Q: A leucine on one of the target's helices lies in the middle of this site, surrounded by a nanobody's side chains. The target is a dinitrogenase iron-molybdenum cofactor biosynthesis protein from Sulfuricurvum, and these are the sequences.

Target: MHQRIVFPTNEHHGLLSKRDAHFGRANFYTVVKIGADGTIEDVAVVKNEGHKESGCGGAVENICALGADALIVSGIGGSPLKGFAQKGLSVYYDNTSFNVQQSLLAFLDKQLPKMQPEMSCSHH

Starting nanobody: QVQLVESGGGLVQAGGSLRLSCVVSGSVFSTANMGWYRQAPGKQRELVAAITSRGVTIYVDSVKGRFTISKDNAKKTVYLQMNSLKPEDTADYFCNLFPADYNPLDVWGQGTQVTVSS

How do they meet?

A: That leucine is target L105, touched by binder N33, A50, T52, I58 and F98. Its helix also carries Q101, Q102 and D109, while the binder's backbone pairs with the target's strand at I40. Numbering runs sequentially along each chain, without an antibody scheme. All structures and outcomes here come from computation, and no affinity is measured.

Q: Is predicted binding better after the binder mutations R54→Q and D101→N, or not?

A: Not. It's worse. In CDR2, R54 forms a salt bridge with target D109; glutamine still touches that aspartate but has no charge to pair with it. Binder position 101, in CDR3, goes from grazing target T96 to having no steady contact. The lost bridge is a plausible cause, though the mutations aren't tested separately. The starting design remains the parent sequence, the best so far and the basis of the next variant.

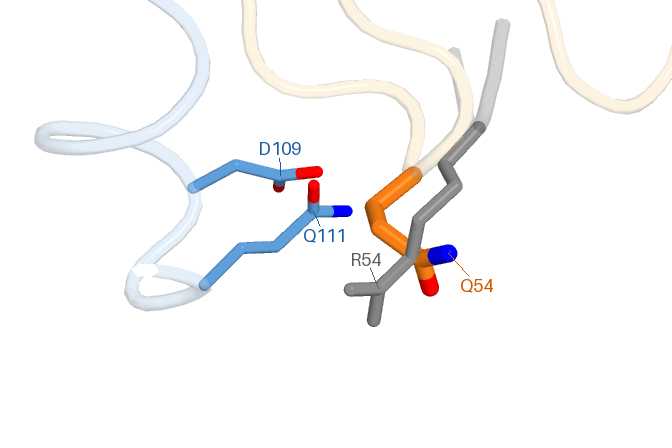
R54→Q near target D109 and Q111, with the old side chain gray, the new one orange and target residues blue. Throughout, dashed lines are the polar contacts of just the one model drawn; the description keeps to bonds found in a majority of the models.

Q: True or false: N33→Q with P99→L would boost the modelled affinity.

A: True, it goes up, and this becomes the parent sequence. In CDR1, the longer Q33 keeps the contact with target L105 and adds a hydrogen bond to the backbone of target Q102. CDR3 position 99 gives up its own backbone bond to that residue. The pose also shifts: binder T52 gains a hydrogen bond to target D109, while R54 loses its salt bridge. Neither mutation can take the credit alone.

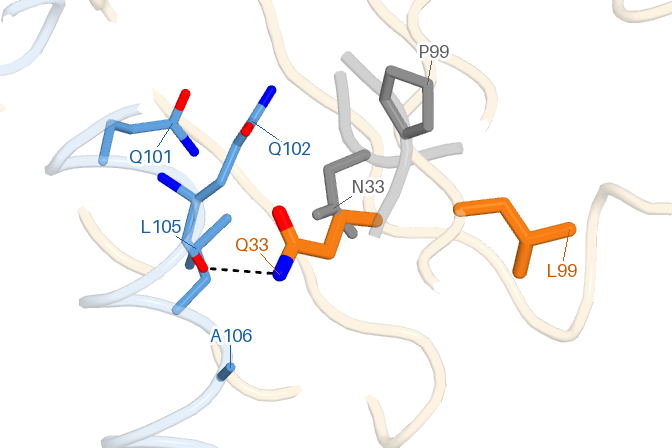
N33→Q and P99→L with target Q101, Q102, L105 and A106.

Q: With A50→P and S53→R, is the predicted binder stronger than the parent sequence, or weaker?

A: Much weaker. Both are in CDR2. Proline still touches target L105, and arginine reaches target Q111 where serine only brushed D109. But binder Y59 loses its backbone bond to target G38. Proline may distort the start of CDR2, although the arginine could share the blame.

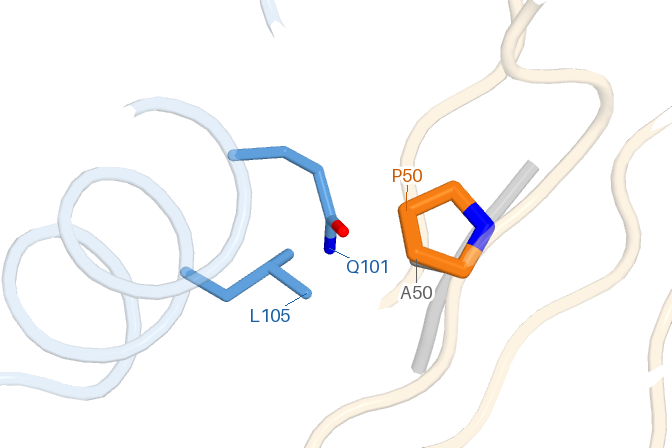
A50→P beside target Q101 and L105.

Q: Does D106→Q improve computed binding, or not?

A: No, it's worse. Binder D106, in CDR3, lies against target F98 and hydrogen-bonds to target Q102. Glutamine loses both interactions and only skims target L16 and N99. Either the lost charge or the extra length could be responsible.

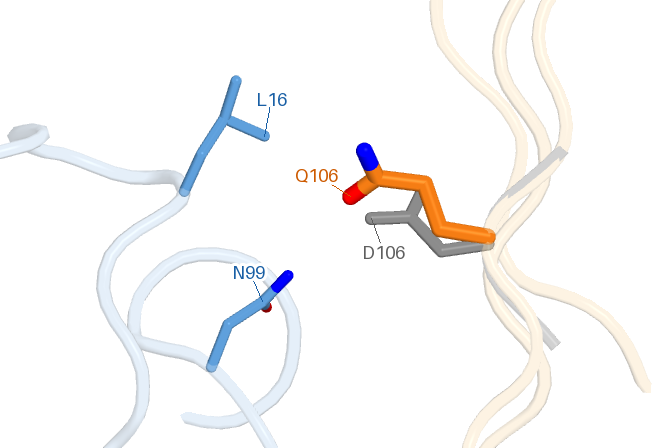
D106→Q near target L16 and N99, with the old binder overlaid on the new pose.

Q: True or false: A100→D would raise the predicted affinity.

A: False; it goes down. This CDR3 alanine hardly meets target T96, and aspartate makes only a glancing contact with target Q102. An acid without a good partner may be costly here, particularly with target D94 in the area.

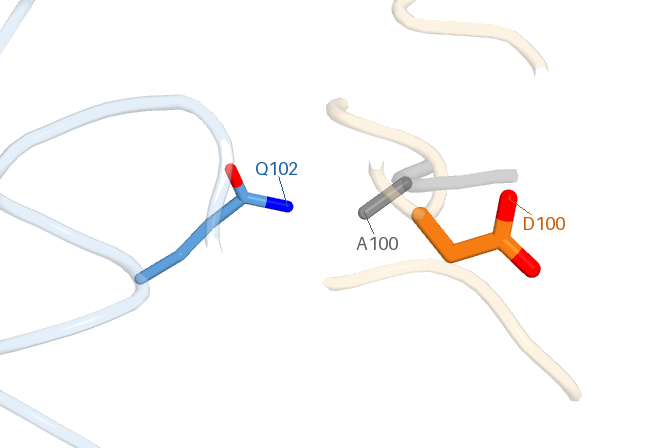
A100→D near target Q102, with the old binder overlaid on the new pose.

Q: Which better describes Q33→S in the predictions, a stronger binder or a weaker one?

A: A weaker one. Serine still touches target L105, but the hydrogen bond to the backbone of target Q102 disappears. It is probably too short to fill the space against the helix.

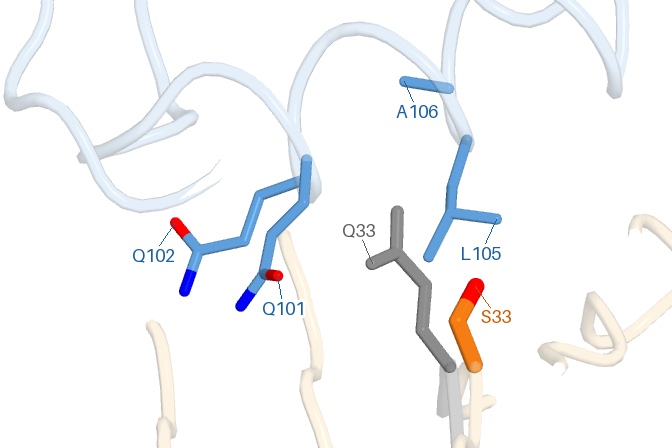
Q33→S with target Q101, Q102, L105 and A106.

Q: Is modelled binding better after A50→S and I58→L, or not?

A: Not better; essentially unchanged. Position 50 exchanges its contact with target L105 for a hydrogen bond to target Q101. Position 58, also in CDR2, moves from target I34, G38 and L105 to I40 and L104, so it still has hydrophobic neighbours. The exchanges seem to balance, and the parent sequence stays.

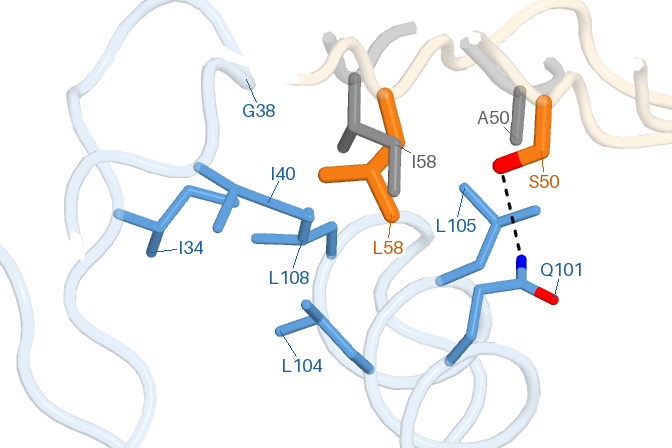
A50→S and I58→L among target I34, G38, I40, Q101, L104, L105 and L108.

Q: True or false: D106→E would increase the computed affinity.

A: False; it stays about level. Glutamate keeps the contact with target F98 without the hydrogen bond to target Q102. Since the similarly sized glutamine does worse, negative charge seems to matter more than that bond.

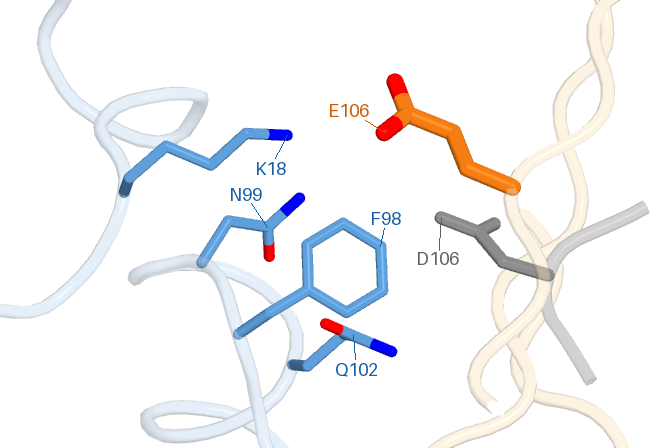
D106→E with target K18, F98, N99 and Q102.

Q: Is the Q33→H variant expected to be a stronger binder or a weaker one?

A: A weaker one. Histidine keeps target L105, adds A106 and D109, and hydrogen-bonds to Q111, but drops the bond to the Q102 backbone. Binder P104 also comes away from target F98. The new contacts may not repay those losses: touching more of the target need not help.

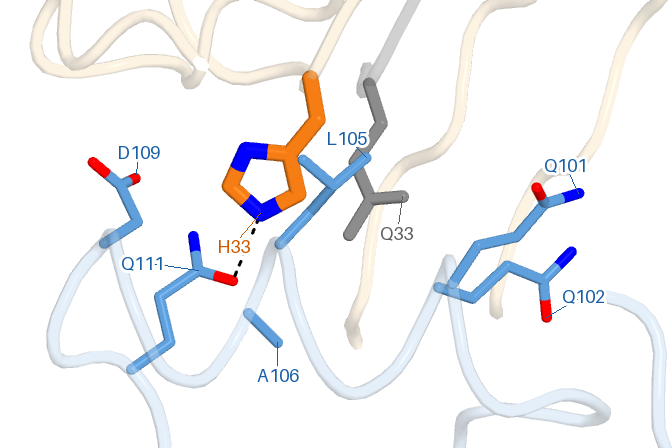
Q33→H with target Q101, Q102, L105, A106, D109 and Q111.

Q: Is predicted binding better after A100→R, or not?

A: Better, yes, and the mutation joins the parent sequence. Where alanine scarcely reaches the target, arginine forms a salt bridge with target D94, hydrogen-bonds to S97 and lies against T96 and A106. Binder F98 and P104 also settle onto target T96. A long, positive side chain appears to suit this spot, which fits the poor result with aspartate.

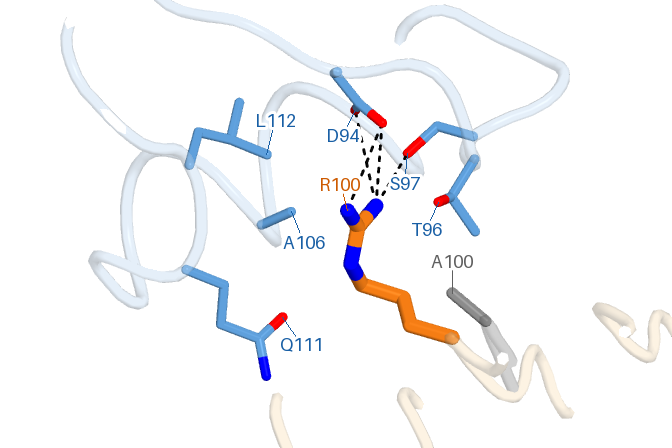
A100→R with target D94, T96, S97, A106, Q111 and L112.

Q: True or false: Q33→K with D106→Y would boost the modelled affinity.

A: False; it falls sharply. Lysine gains a salt bridge with target D109 and a hydrogen bond to Q111, but leaves Q102. Tyrosine touches target Q102 without hydrogen-bonding to it, and loses target F98. Removing the acid at binder position 106 may hurt, as with glutamine, but the two effects can't be separated.

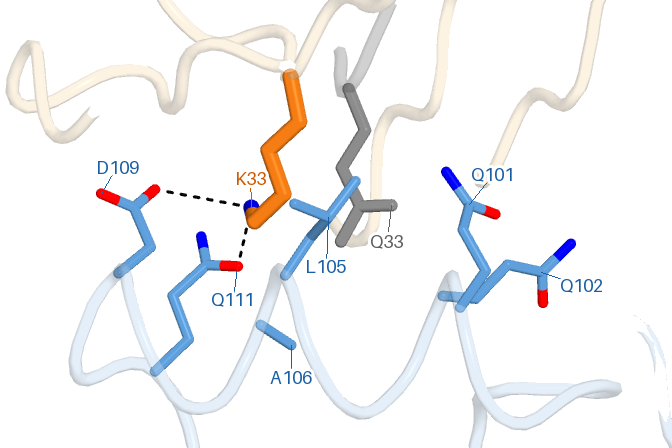
Q33→K with target Q101, Q102, L105, A106, D109 and Q111.

Q: Does S53→Y give a stronger predicted binder than the parent sequence, or a weaker one?

A: Neither; it comes out equivalent and isn't kept. Serine only brushes target D109 and Q111, and tyrosine finds no lasting contact. The position seems peripheral enough to accommodate a ring without using it.

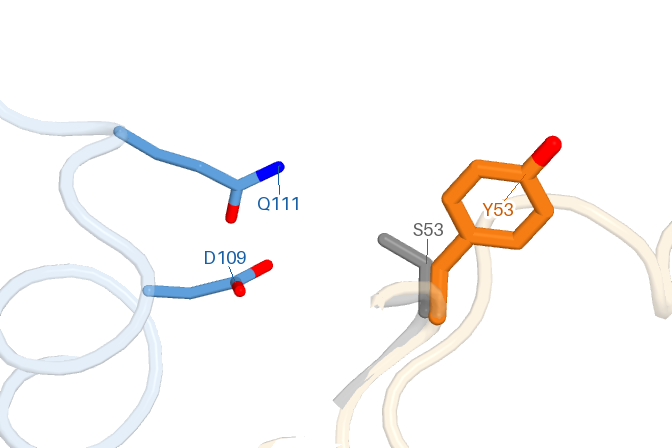
S53→Y near target D109 and Q111.

Q: Is computed binding better after D106→P, or not?

A: Not. It's far worse. Proline loses both target F98 and Q102, and the binder's own F98 comes off target T96 and S97. Besides removing the charge, proline restricts the backbone, which may disturb the rest of CDR3.

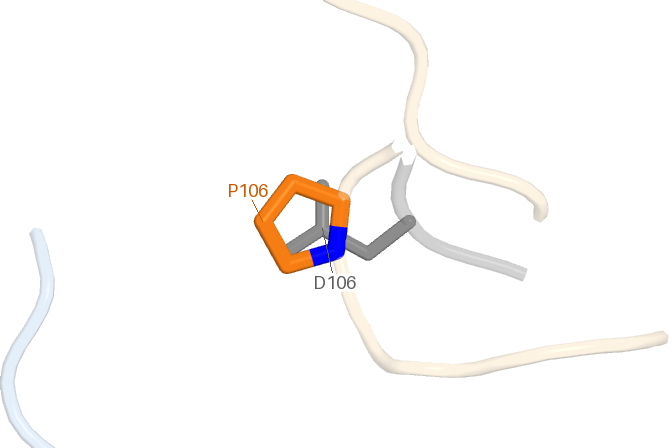
D106→P, with the old binder overlaid on the new pose and no target residue near enough to draw.

Q: True or false: T52→S would raise the predicted affinity.

A: True, it goes up, and this becomes the parent sequence. Serine lacks threonine's methyl group, yet keeps the contacts with target L105 and D109, including the hydrogen bond to D109. Binder V56 gains target L108, while binder A50 leaves L105 and binder D106 loses its bond to target Q102. CDR2 may sit more comfortably, but the contacts don't clearly explain the gain.

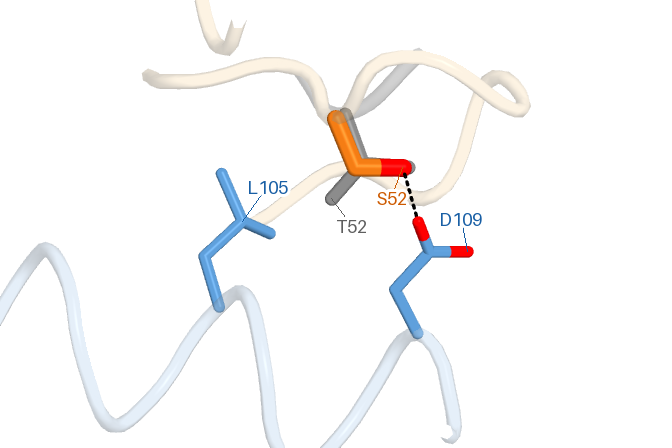
T52→S beside target L105 and D109.

Q: Which better describes the modelled P104→S variant, stronger or weaker?

A: Neither; it is about the same and isn't carried forward. This CDR3 proline rests on target T96 and F98, and serine retains only F98. The ring and its contact with T96 appear dispensable.

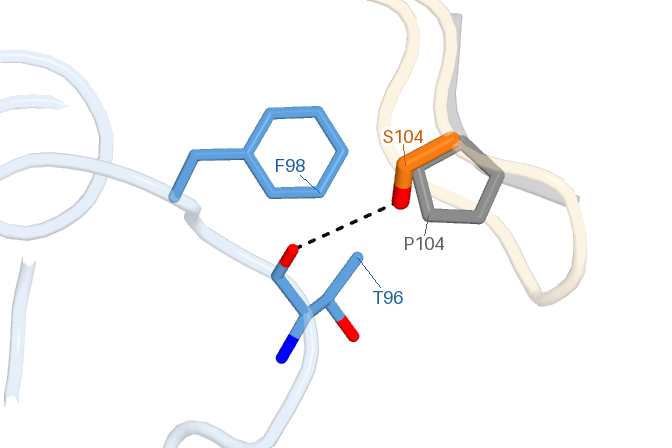
P104→S beside target T96 and F98.

Q: Is predicted binding better after Q33→F, or not?

A: Not better; unchanged. Phenylalanine gives up target Q102 and lies against L105, A106 and Q111. The backbone hydrogen bond is therefore replaceable, perhaps because a large nonpolar ring covers this part of the helix better than serine or histidine does.

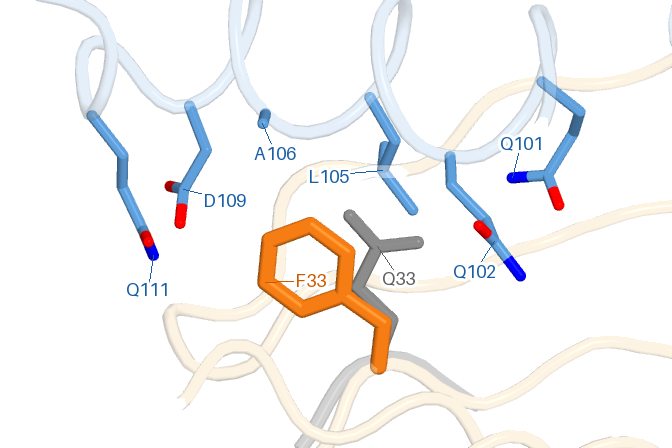
Q33→F with target Q101, Q102, L105, A106, D109 and Q111.

Q: Which design is best overall?

A: The one carrying N33→Q, P99→L, A100→R and T52→S. It is predicted to bind far better than the start, with a confidently modelled interface.

Final nanobody: QVQLVESGGGLVQAGGSLRLSCVVSGSVFSTAQMGWYRQAPGKQRELVAAISSRGVTIYVDSVKGRFTISKDNAKKTVYLQMNSLKPEDTADYFCNLFLRDYNPLDVWGQGTQVTVSS

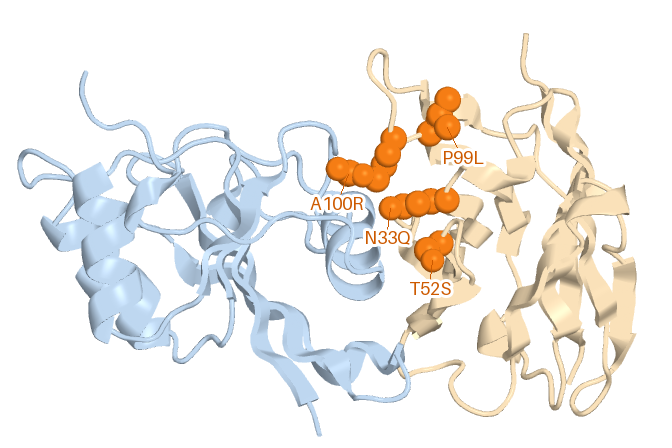
The final complex, with the target pale blue, the binder pale orange and the side chains that differ from the start as orange spheres.

Q: What does this target want from a binder?

A: Along the target's helix, the predictions favor covering L105 and giving D109 polar partners. Binder position 33 does best with glutamine or phenylalanine, and position 52 with a small hydroxyl side chain. R54 supplies a salt bridge to D109 in the final model, while V56 and I58 add hydrophobic contacts.

In CDR3, they favor arginine at 100, reaching target D94 and S97, and an acid at 106, beside target F98. The binder's F98 lies against that same target loop in the final model. Binder Y59 and D61 hold the target's strand through backbone bonds, with K64 pairing with target D37 and Y37 bonding to target Q101, though none of these is varied. Binder positions 53 and 104 tolerate the single substitutions tried.

The predictions argue against serine or histidine at 33, aspartate at 100, and uncharged replacements at 106, especially proline. Glutamine at 54, lysine at 33 and proline at 50 are also suspect, but each appears only alongside another mutation.